User: The target is nucleoid-associated protein LBJ_3002 from Leptospira borgpetersenii serovar Hardjo-bovis.

Target sequence: MLDKIKNLSELLSNMGALREKMEDVKKRIASIRVVGDAGAGMVTVTATGEGQIINVFINKQLFDSDDNKMLEDLVMAATNDALKKAKEATAYEFQAASGGLDFSEISKMFGGNFG

Starting nanobody (VHH) sequence: QLQLVESGGGLVQAGGSLRLSCTASGFGSVMGWFRQGPGKEREFVASILRSNGQTYYADSVKGRFTISRDNAKNTLYLQMNSLKSEDTAVYYCAASDRYYIGIEGFYDYWGKGTRVTVSS

Predicted complex (target, then binder):
């Protein structure tokens, strides 16, 4: 009986510590900013670690060129680049915070909500 | 390899101002400032893009700190106004050839740091 109570207490403590660590990772992810770039800076797109686009910059000369297809292509390329970098940055932060924990065990705790 | 040298650190009263400089052998795609307070992890302060000069700031310094650059002098600046005791830290100049803003692990080039102490 005491061994069951002690084991449950240890389990709950370990889960609490892991939850706090994962909340810290979530805050770091929300603060991530990455920049997708196309056309050597003619279009840049800023994304958060959560994949939200928070800024689009288009060089005025590109905008004034009246080449809609080029503008659309560069916006798409910069956006896709930003989203790729956001995924890479998020993965880096999670790996750094996990400290070598088994990713399959971590994935089970989050119900596969990583992707 | 980029070489980065910070200067301008020192002792300053709370509410005061200080300007940090970073002399660089060249600029990366992102130039930035990080800081490490006593007993704390190094944290992002500010960055600026080479391509279009767009700037990014940590929430804790927004409105008080201004990052800028002088391309002719290969010098990055951090103007720090309305300084608080919690701004006490070693400040690092950093550069990245990748477009990642606030994650230190993506910055490949670092200065040795300059110490800022804010007294009350």
């Amino acid at each position: 009986m005491l061994d069951k109570i002690k084991n449950l207490s240890e389990l709950l403590s370990n889960m609490g510590a892991l939850r706090e660590k994962m909340e810290d990772v979530k805050k770091r992810i929300a603060s991530i900013r990455v920049v997708g770039d196309a056309g050597a800076g003619m279009v840049t797109v800023t994304a958060t670690g959560e994949g939200q686009i928070i800024n689009v910059f288009i060089n005025k000369q590109l905008f004034d060129s009246d080449d809609n297809k080029m503008l659309e292509d560069l916006v798409m390329a910069a956006t896709n680049d930003a989203l790729k970098k956001a995924k890479e940055a998020t993965a880096y932060e999670f790996q750094a915070a996990s400290g070598g924990l088994d990713f399959s065990e971590i994935s089970k705790m989050f119900g596969g909500n990583f992707g | 390899q980029l070489q980065l040298v910070e200067s301008g650190g020192g002792l300053v009263q709370a509410g005061g101002s200080l300007r940090l400089s970073c002399t660089a052998s060249g600029f990366g795609s992102v130039m930035g400032w990080f800081r490490q307070g006593p007993g704390k992890e190094r944290e992002f302060v500010a960055s600026i893009l080479r391509s279009n000069g767009q700037t990014y700031y940590a929430d804790s310094v927004k409105g008080r700190f201004t990052i800028s650059r002088d391309n002719a002098k290969n010098t990055l600046y951090l103007q720090m106004n309305s300084l608080k005791s919690e701004d006490t830290a070693v400040y690092y100049c950093a550069a990245s050839d990748r477009y990642y803003i606030g994650i230190e692990g993506f910055y490949d080039y670092w200065g040795k740091g300059t110490r800022v102490t804010v007294s009350s």

Reply: All structures and effects on binding discussed here are computed predictions, not measurements.

User: Numbering each chain sequentially, what does the replacement G105L do in the binder?

Reply: G105 only grazes Y92 on a target helix. With leucine, predicted affinity falls, so the starting design remains the parent sequence, the one on which variants are built. No reliable binding pose emerges, but there may be too little room for a large side chain here.

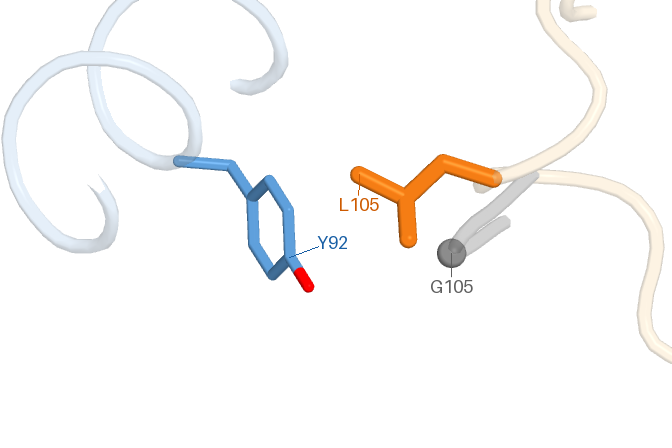
Binder G105L beside target Y92, with the old side chain gray, the new one orange and target residues blue. The close-ups each come from a single predicted structure, whose polar contacts are dashed; the description keeps to bonds found in a majority of the models.

User: Binder I101 lies against target R33 and V35 and forms a backbone hydrogen bond with R33. How does I101V fare?

Reply: Predicted affinity falls, and isoleucine stays. The modelled complex is too uncertain for its contacts to be read. Valine is one carbon shorter and perhaps covers this target strand less well.

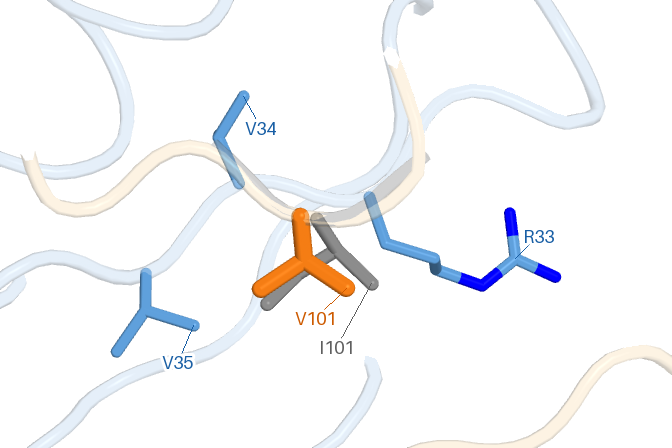
Binder I101V with target R33, V34 and V35.

User: What about Y99H in the binder?

Reply: Y99 pairs its backbone with target V35 and rests against V35, D37 and K85. Histidine leaves predicted affinity about the same and is not adopted. It loses K85 but keeps the backbone bond and the other contacts, which suggests that a smaller ring can do most of the work.

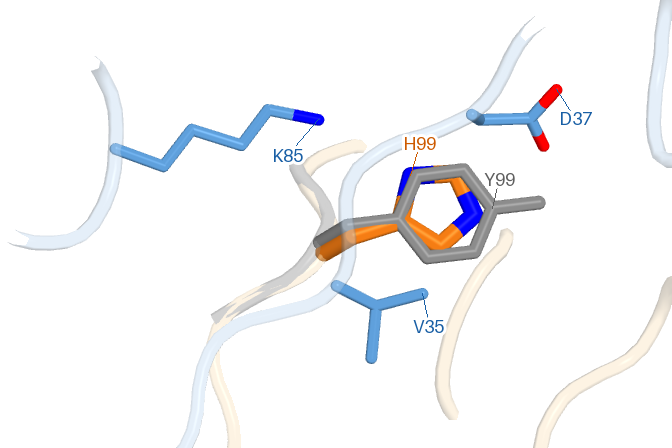
Binder Y99H with target V35, D37 and K85.

User: Binder I103 touches target I32 and the helix residues A89, Y92 and E93. What happens with I103T?

Reply: There is little change in predicted affinity, and the parent sequence keeps I103. The smaller, more polar threonine retains only Y92, so the contacts do not explain why it is tolerated.

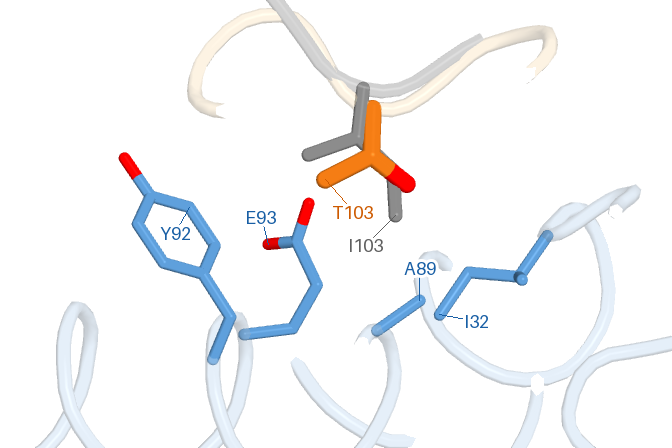
Binder I103T with target I32, A89, Y92 and E93.

User: And the binder variant S51V+Y100F?

Reply: S51 brushes target G41 and T44, while Y100 sits against target V34, K85 and A89 and hydrogen-bonds to E88. Predicted affinity rises, and this variant becomes the parent sequence. V51 settles against the target loop at G41. F100 keeps the tyrosine's partners, now touching E88 without a hydrogen bond. Better nonpolar packing is a plausible reason, though this comparison cannot divide the credit.

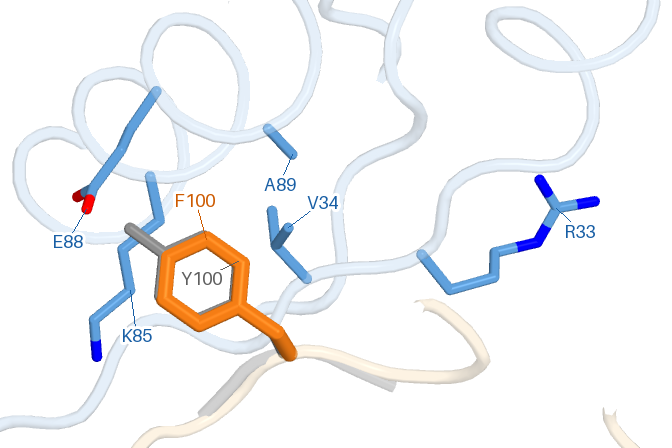
Binder Y100F with target R33, V34, K85, E88 and A89.

User: In this parent sequence, binder F106 contacts target E88, A89 and Y92. What does F106I do?

Reply: Predicted affinity falls sharply, so F106 is retained. The variant cannot be placed on the target with confidence. A broad aromatic ring probably covers this helix face in a way that a branched aliphatic side chain cannot.

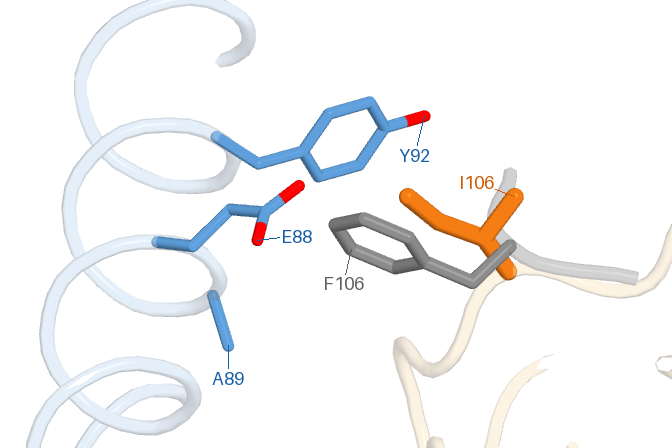
Binder F106I, overlaid on the earlier design's pose, with target E88, A89 and Y92.

User: How does the binder respond to I103T+G105P?

Reply: I103 now lies against target I32, A89 and Y92, and G105 scarcely reaches Y92. The pair brings a fall in predicted affinity and is set aside. P105 makes fuller contact with Y92, but T103 only skims target I32, R33 and E93. Since I103T alone is tolerated in the starting design, proline may be constraining the binder loop, although its effect is not isolated.

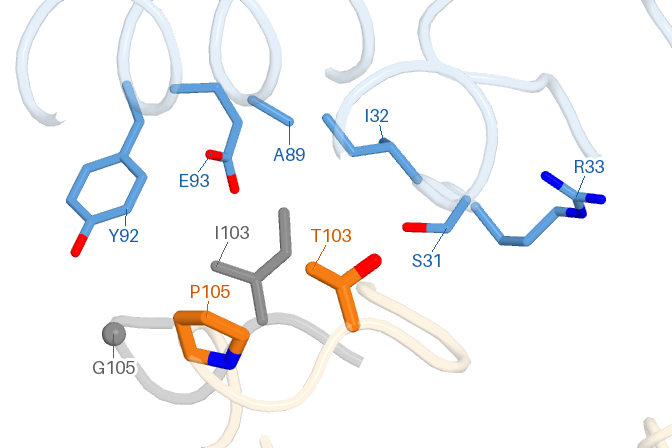
Binder I103T+G105P with target S31, I32, R33, A89, Y92 and E93.

User: Binder V51 touches target G41, and binder I101 holds the target strand at R33 and V35. What comes of V51M+I101W?

Reply: A steep fall in predicted affinity leaves the parent sequence as it is. There is no dependable pose to inspect. Both replacements add bulk, so crowding is plausible, but either could be responsible.

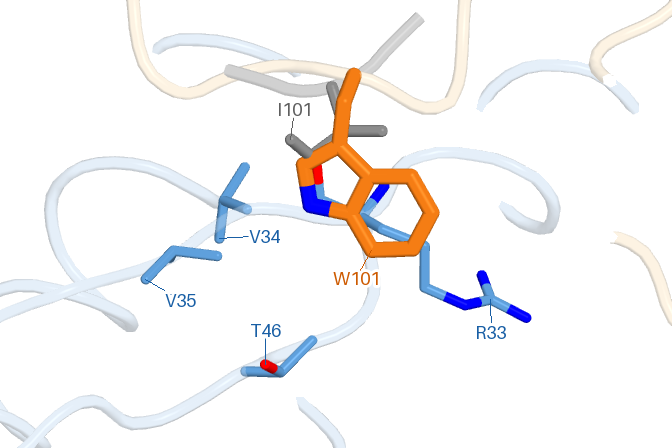
Binder I101W with target R33, V34, V35 and T46.

User: What does Y99W do in the binder?

Reply: In the current parent sequence, Y99 touches target V35 and D37 and has its backbone bond to V35. Predicted affinity holds roughly steady, and tyrosine stays. Tryptophan preserves those interactions and also reaches target K85. Together with the histidine result, this suggests that ring size and contact with K85 matter little here.

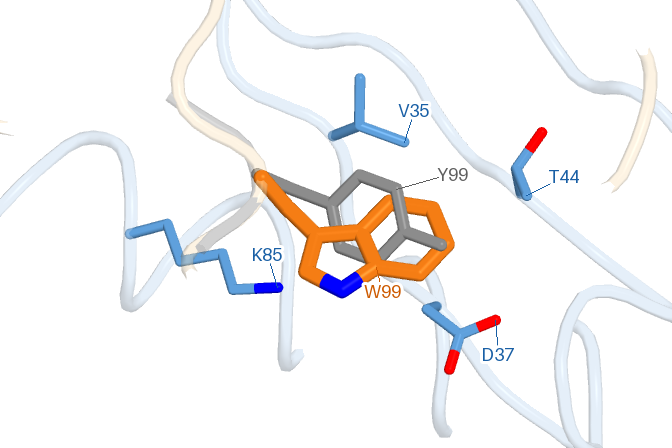
Binder Y99W with target V35, D37, T44 and K85.

User: Binder Y56 rests on target T46 and hydrogen-bonds to it. What is the effect of Y56F?

Reply: It raises predicted affinity, and F56 joins the parent sequence. The hydrogen bond disappears with the hydroxyl, but the ring now touches target V35 as well as T46. The methyl groups of these strand residues may suit a fully nonpolar ring, which has no hydroxyl to strip of water.

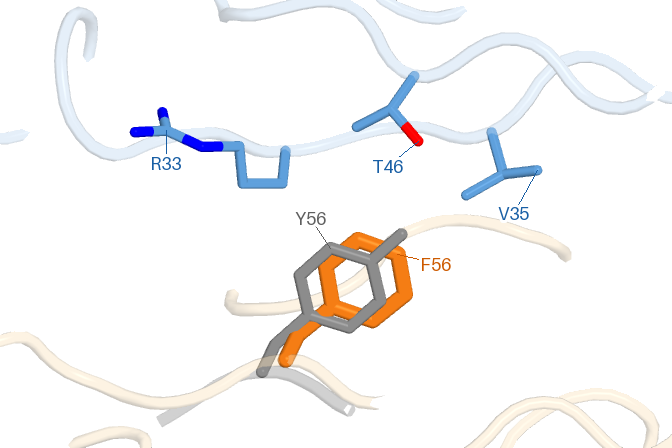
Binder Y56F with target R33, V35 and T46.

User: Binder G102 makes only glancing contact with target R33. How does G102T compare?

Reply: Predicted affinity rises markedly, and T102 is carried forward. Threonine lies against R33 and hydrogen-bonds to its backbone. Elsewhere, binder I101 gains contact with target V34, while binder F106 loses target A89. The likely benefit is a longer grip on the target strand, perhaps helped by a binder loop that is less flexible without this glycine.

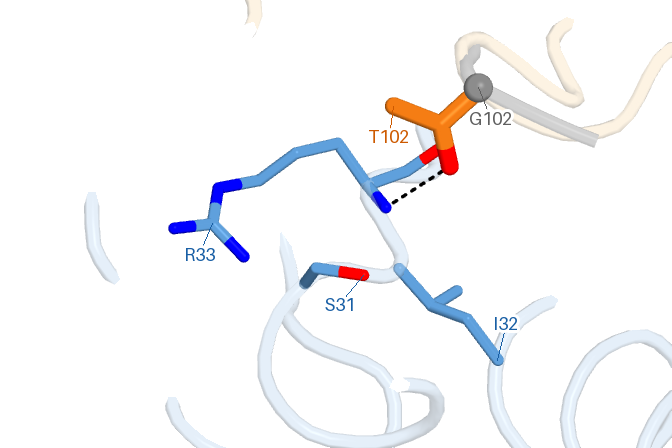
Binder G102T with target S31, I32 and R33.

User: What follows from I103K, where the binder's isoleucine contacts target I32, A89 and Y92?

Reply: The fall in predicted affinity is large, and I103 remains. Lysine keeps Y92 and forms a salt bridge with target E93, and binder F106 regains A89. However, K103 touches neither I32 nor A89. The charge pair apparently does not make up for putting a charged group at a largely hydrophobic patch.

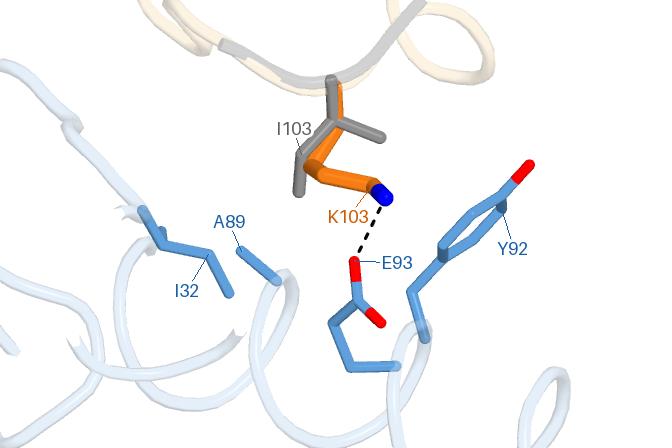
Binder I103K with target I32, A89, Y92 and E93.

User: How about V51I+N52S in the binder?

Reply: V51 sits against target G41, while N52 hydrogen-bonds to target T44 and touches F57. With both replaced, predicted affinity falls, so neither is kept. The G41 and F57 contacts persist, but the T44 bond is gone, and binder Y99 loses target K85. Serine may be too short to make that bond, though the larger I51 could also contribute.

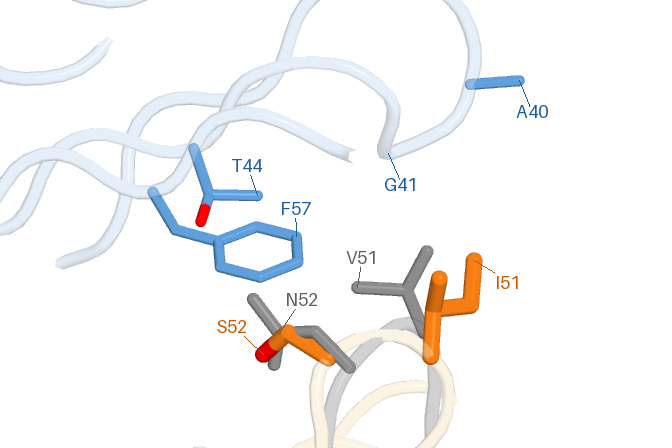
Binder V51I+N52S with target A40, G41, T44 and F57.

User: And I103A, at the binder position facing target I32, A89 and Y92?

Reply: Predicted affinity falls far below that of the parent sequence, which is retained. Alanine merely brushes target E93. Binder Q54 also loses a hydrogen bond to target T46, although binder F106 recovers A89. A methyl group seems too small for this patch. Threonine, tolerated in the starting design, at least reaches Y92 there.

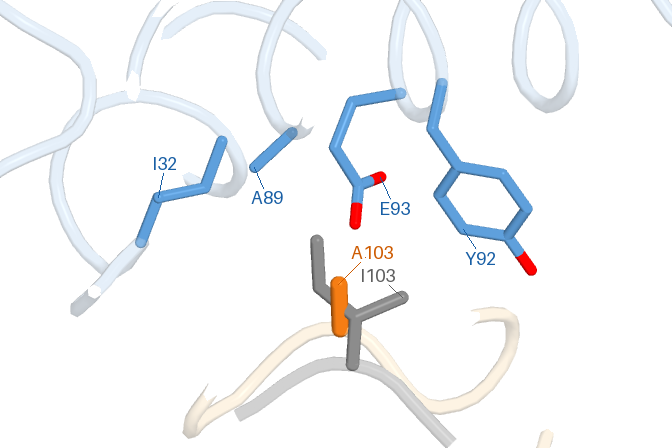
Binder I103A with target I32, A89, Y92 and E93.

User: What happens to the binder with Y99S+I101F?

Reply: Y99 touches target V35, D37 and K85, and I101 touches target R33, V34 and V35, each with a backbone bond to that strand. Predicted affinity falls heavily, and the variant is dropped. S99 hardly reaches V35 and K85, while F101 keeps the isoleucine's partners and adds target T46. Both backbone bonds vanish, as do the bonds from binder N52 and Q54 to target T44 and T46, though binder F106 regains A89. One or both replacements probably disturb the strand pairing.

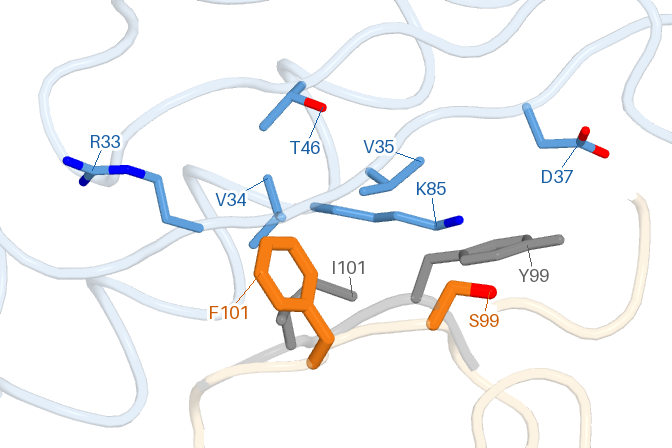
Binder Y99S+I101F with target R33, V34, V35, D37, T46 and K85.

User: With binder I101 paired to that same target strand and binder G105 grazing target Y92, what does I101E+G105L give?

Reply: It gives a sharp fall in predicted affinity, and the parent sequence stands. No trustworthy pose is available. G105L is already unfavorable alone in the starting design, and glutamate may add a penalty by placing charge beside target V34 and V35.

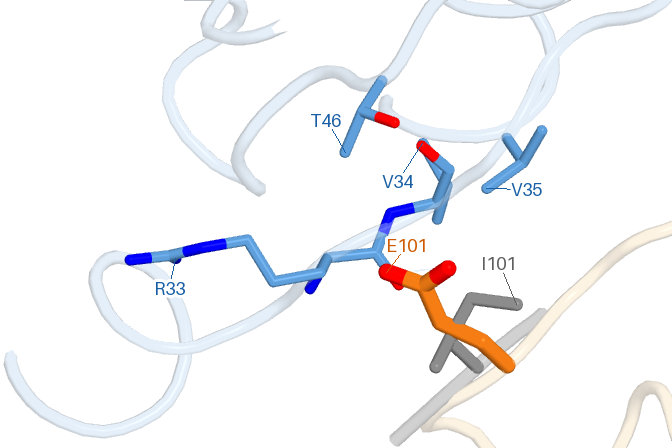
Binder I101E with target R33, V34, V35 and T46.

User: How does the binder variant Y99I+G105I do?

Reply: Y99 spans target V35, D37 and K85, and G105 lightly touches target Y92. Predicted affinity falls a long way, so both original residues stay. I99 keeps the backbone bond but contacts only V35. I105 meets Y92, and binder F106 regains target A89. Losing the ring at 99, adding bulk at 105, or both could account for the result.

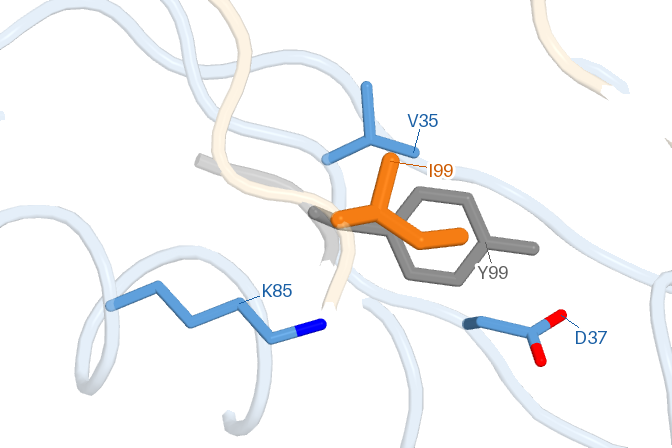
Binder Y99I with target V35, D37 and K85.

User: Binder R98 has no consistent target contact, and binder F100 nestles among target V34, K85, E88 and A89. What about R98G+F100Y?

Reply: Predicted affinity falls, and the parent sequence is unchanged. G98 likewise has no lasting contact. Y100 hydrogen-bonds to E88 and touches K85 but loses V34 and A89. The hydroxyl may draw the ring away from those nonpolar residues, or glycine may loosen the binder loop.

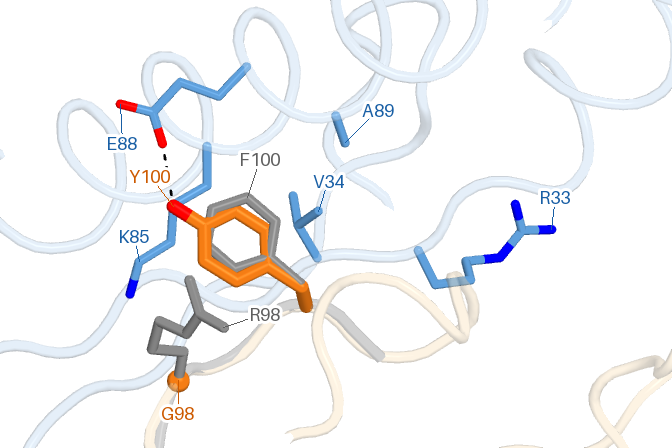
Binder R98G+F100Y with target R33, V34, K85, E88 and A89.

User: Which variant ranks highest overall?

Reply: It is S51V+Y56F+Y100F+G102T, with a confidently modelled interface and a predicted affinity far above that of the starting design.

Its sequence is: QLQLVESGGGLVQAGGSLRLSCTASGFGSVMGWFRQGPGKEREFVASILRVNGQTFYADSVKGRFTISRDNAKNTLYLQMNSLKSEDTAVYYCAASDRYFITIEGFYDYWGKGTRVTVSS

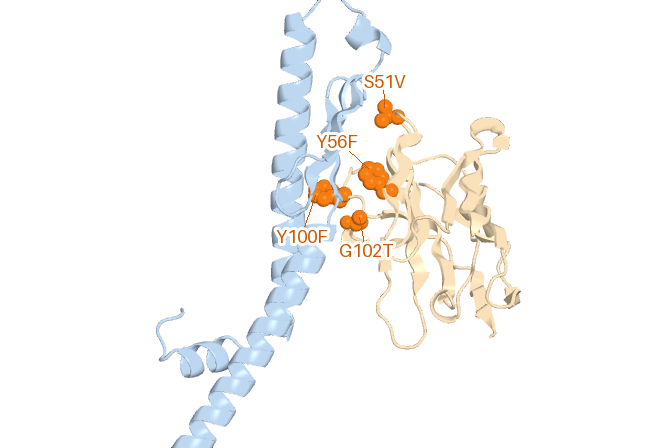
The whole final complex, with the target pale blue, the binder pale orange and side chains that differ from the start as orange spheres.

User: What does this target want from a binder?

Reply: The predictions favor a binder loop that pairs with the target strand from R33 to V35 and presents hydrophobic side chains to the neighboring helix. Along the strand, that means an aromatic ring at binder position 99, isoleucine at 101 and threonine at 102 to bond with the backbone of R33. Toward the helix, it means binder F100, I103 and F106, with glycine at 105.

Outside that loop, the favored binder sets L49 and F56 against target V35 and V51 against G41, while its N52 bonds to target T44 and its Q54 to target T46 and N55. The support for V51 and F100 comes only from paired replacements.

The predictions argue against valine at binder position 101, alanine or lysine at 103, leucine at 105 and isoleucine at 106. Less certainly, paired replacements also disfavor bulk or negative charge at 101, loss of the ring at 99 and a shorter side chain at 52.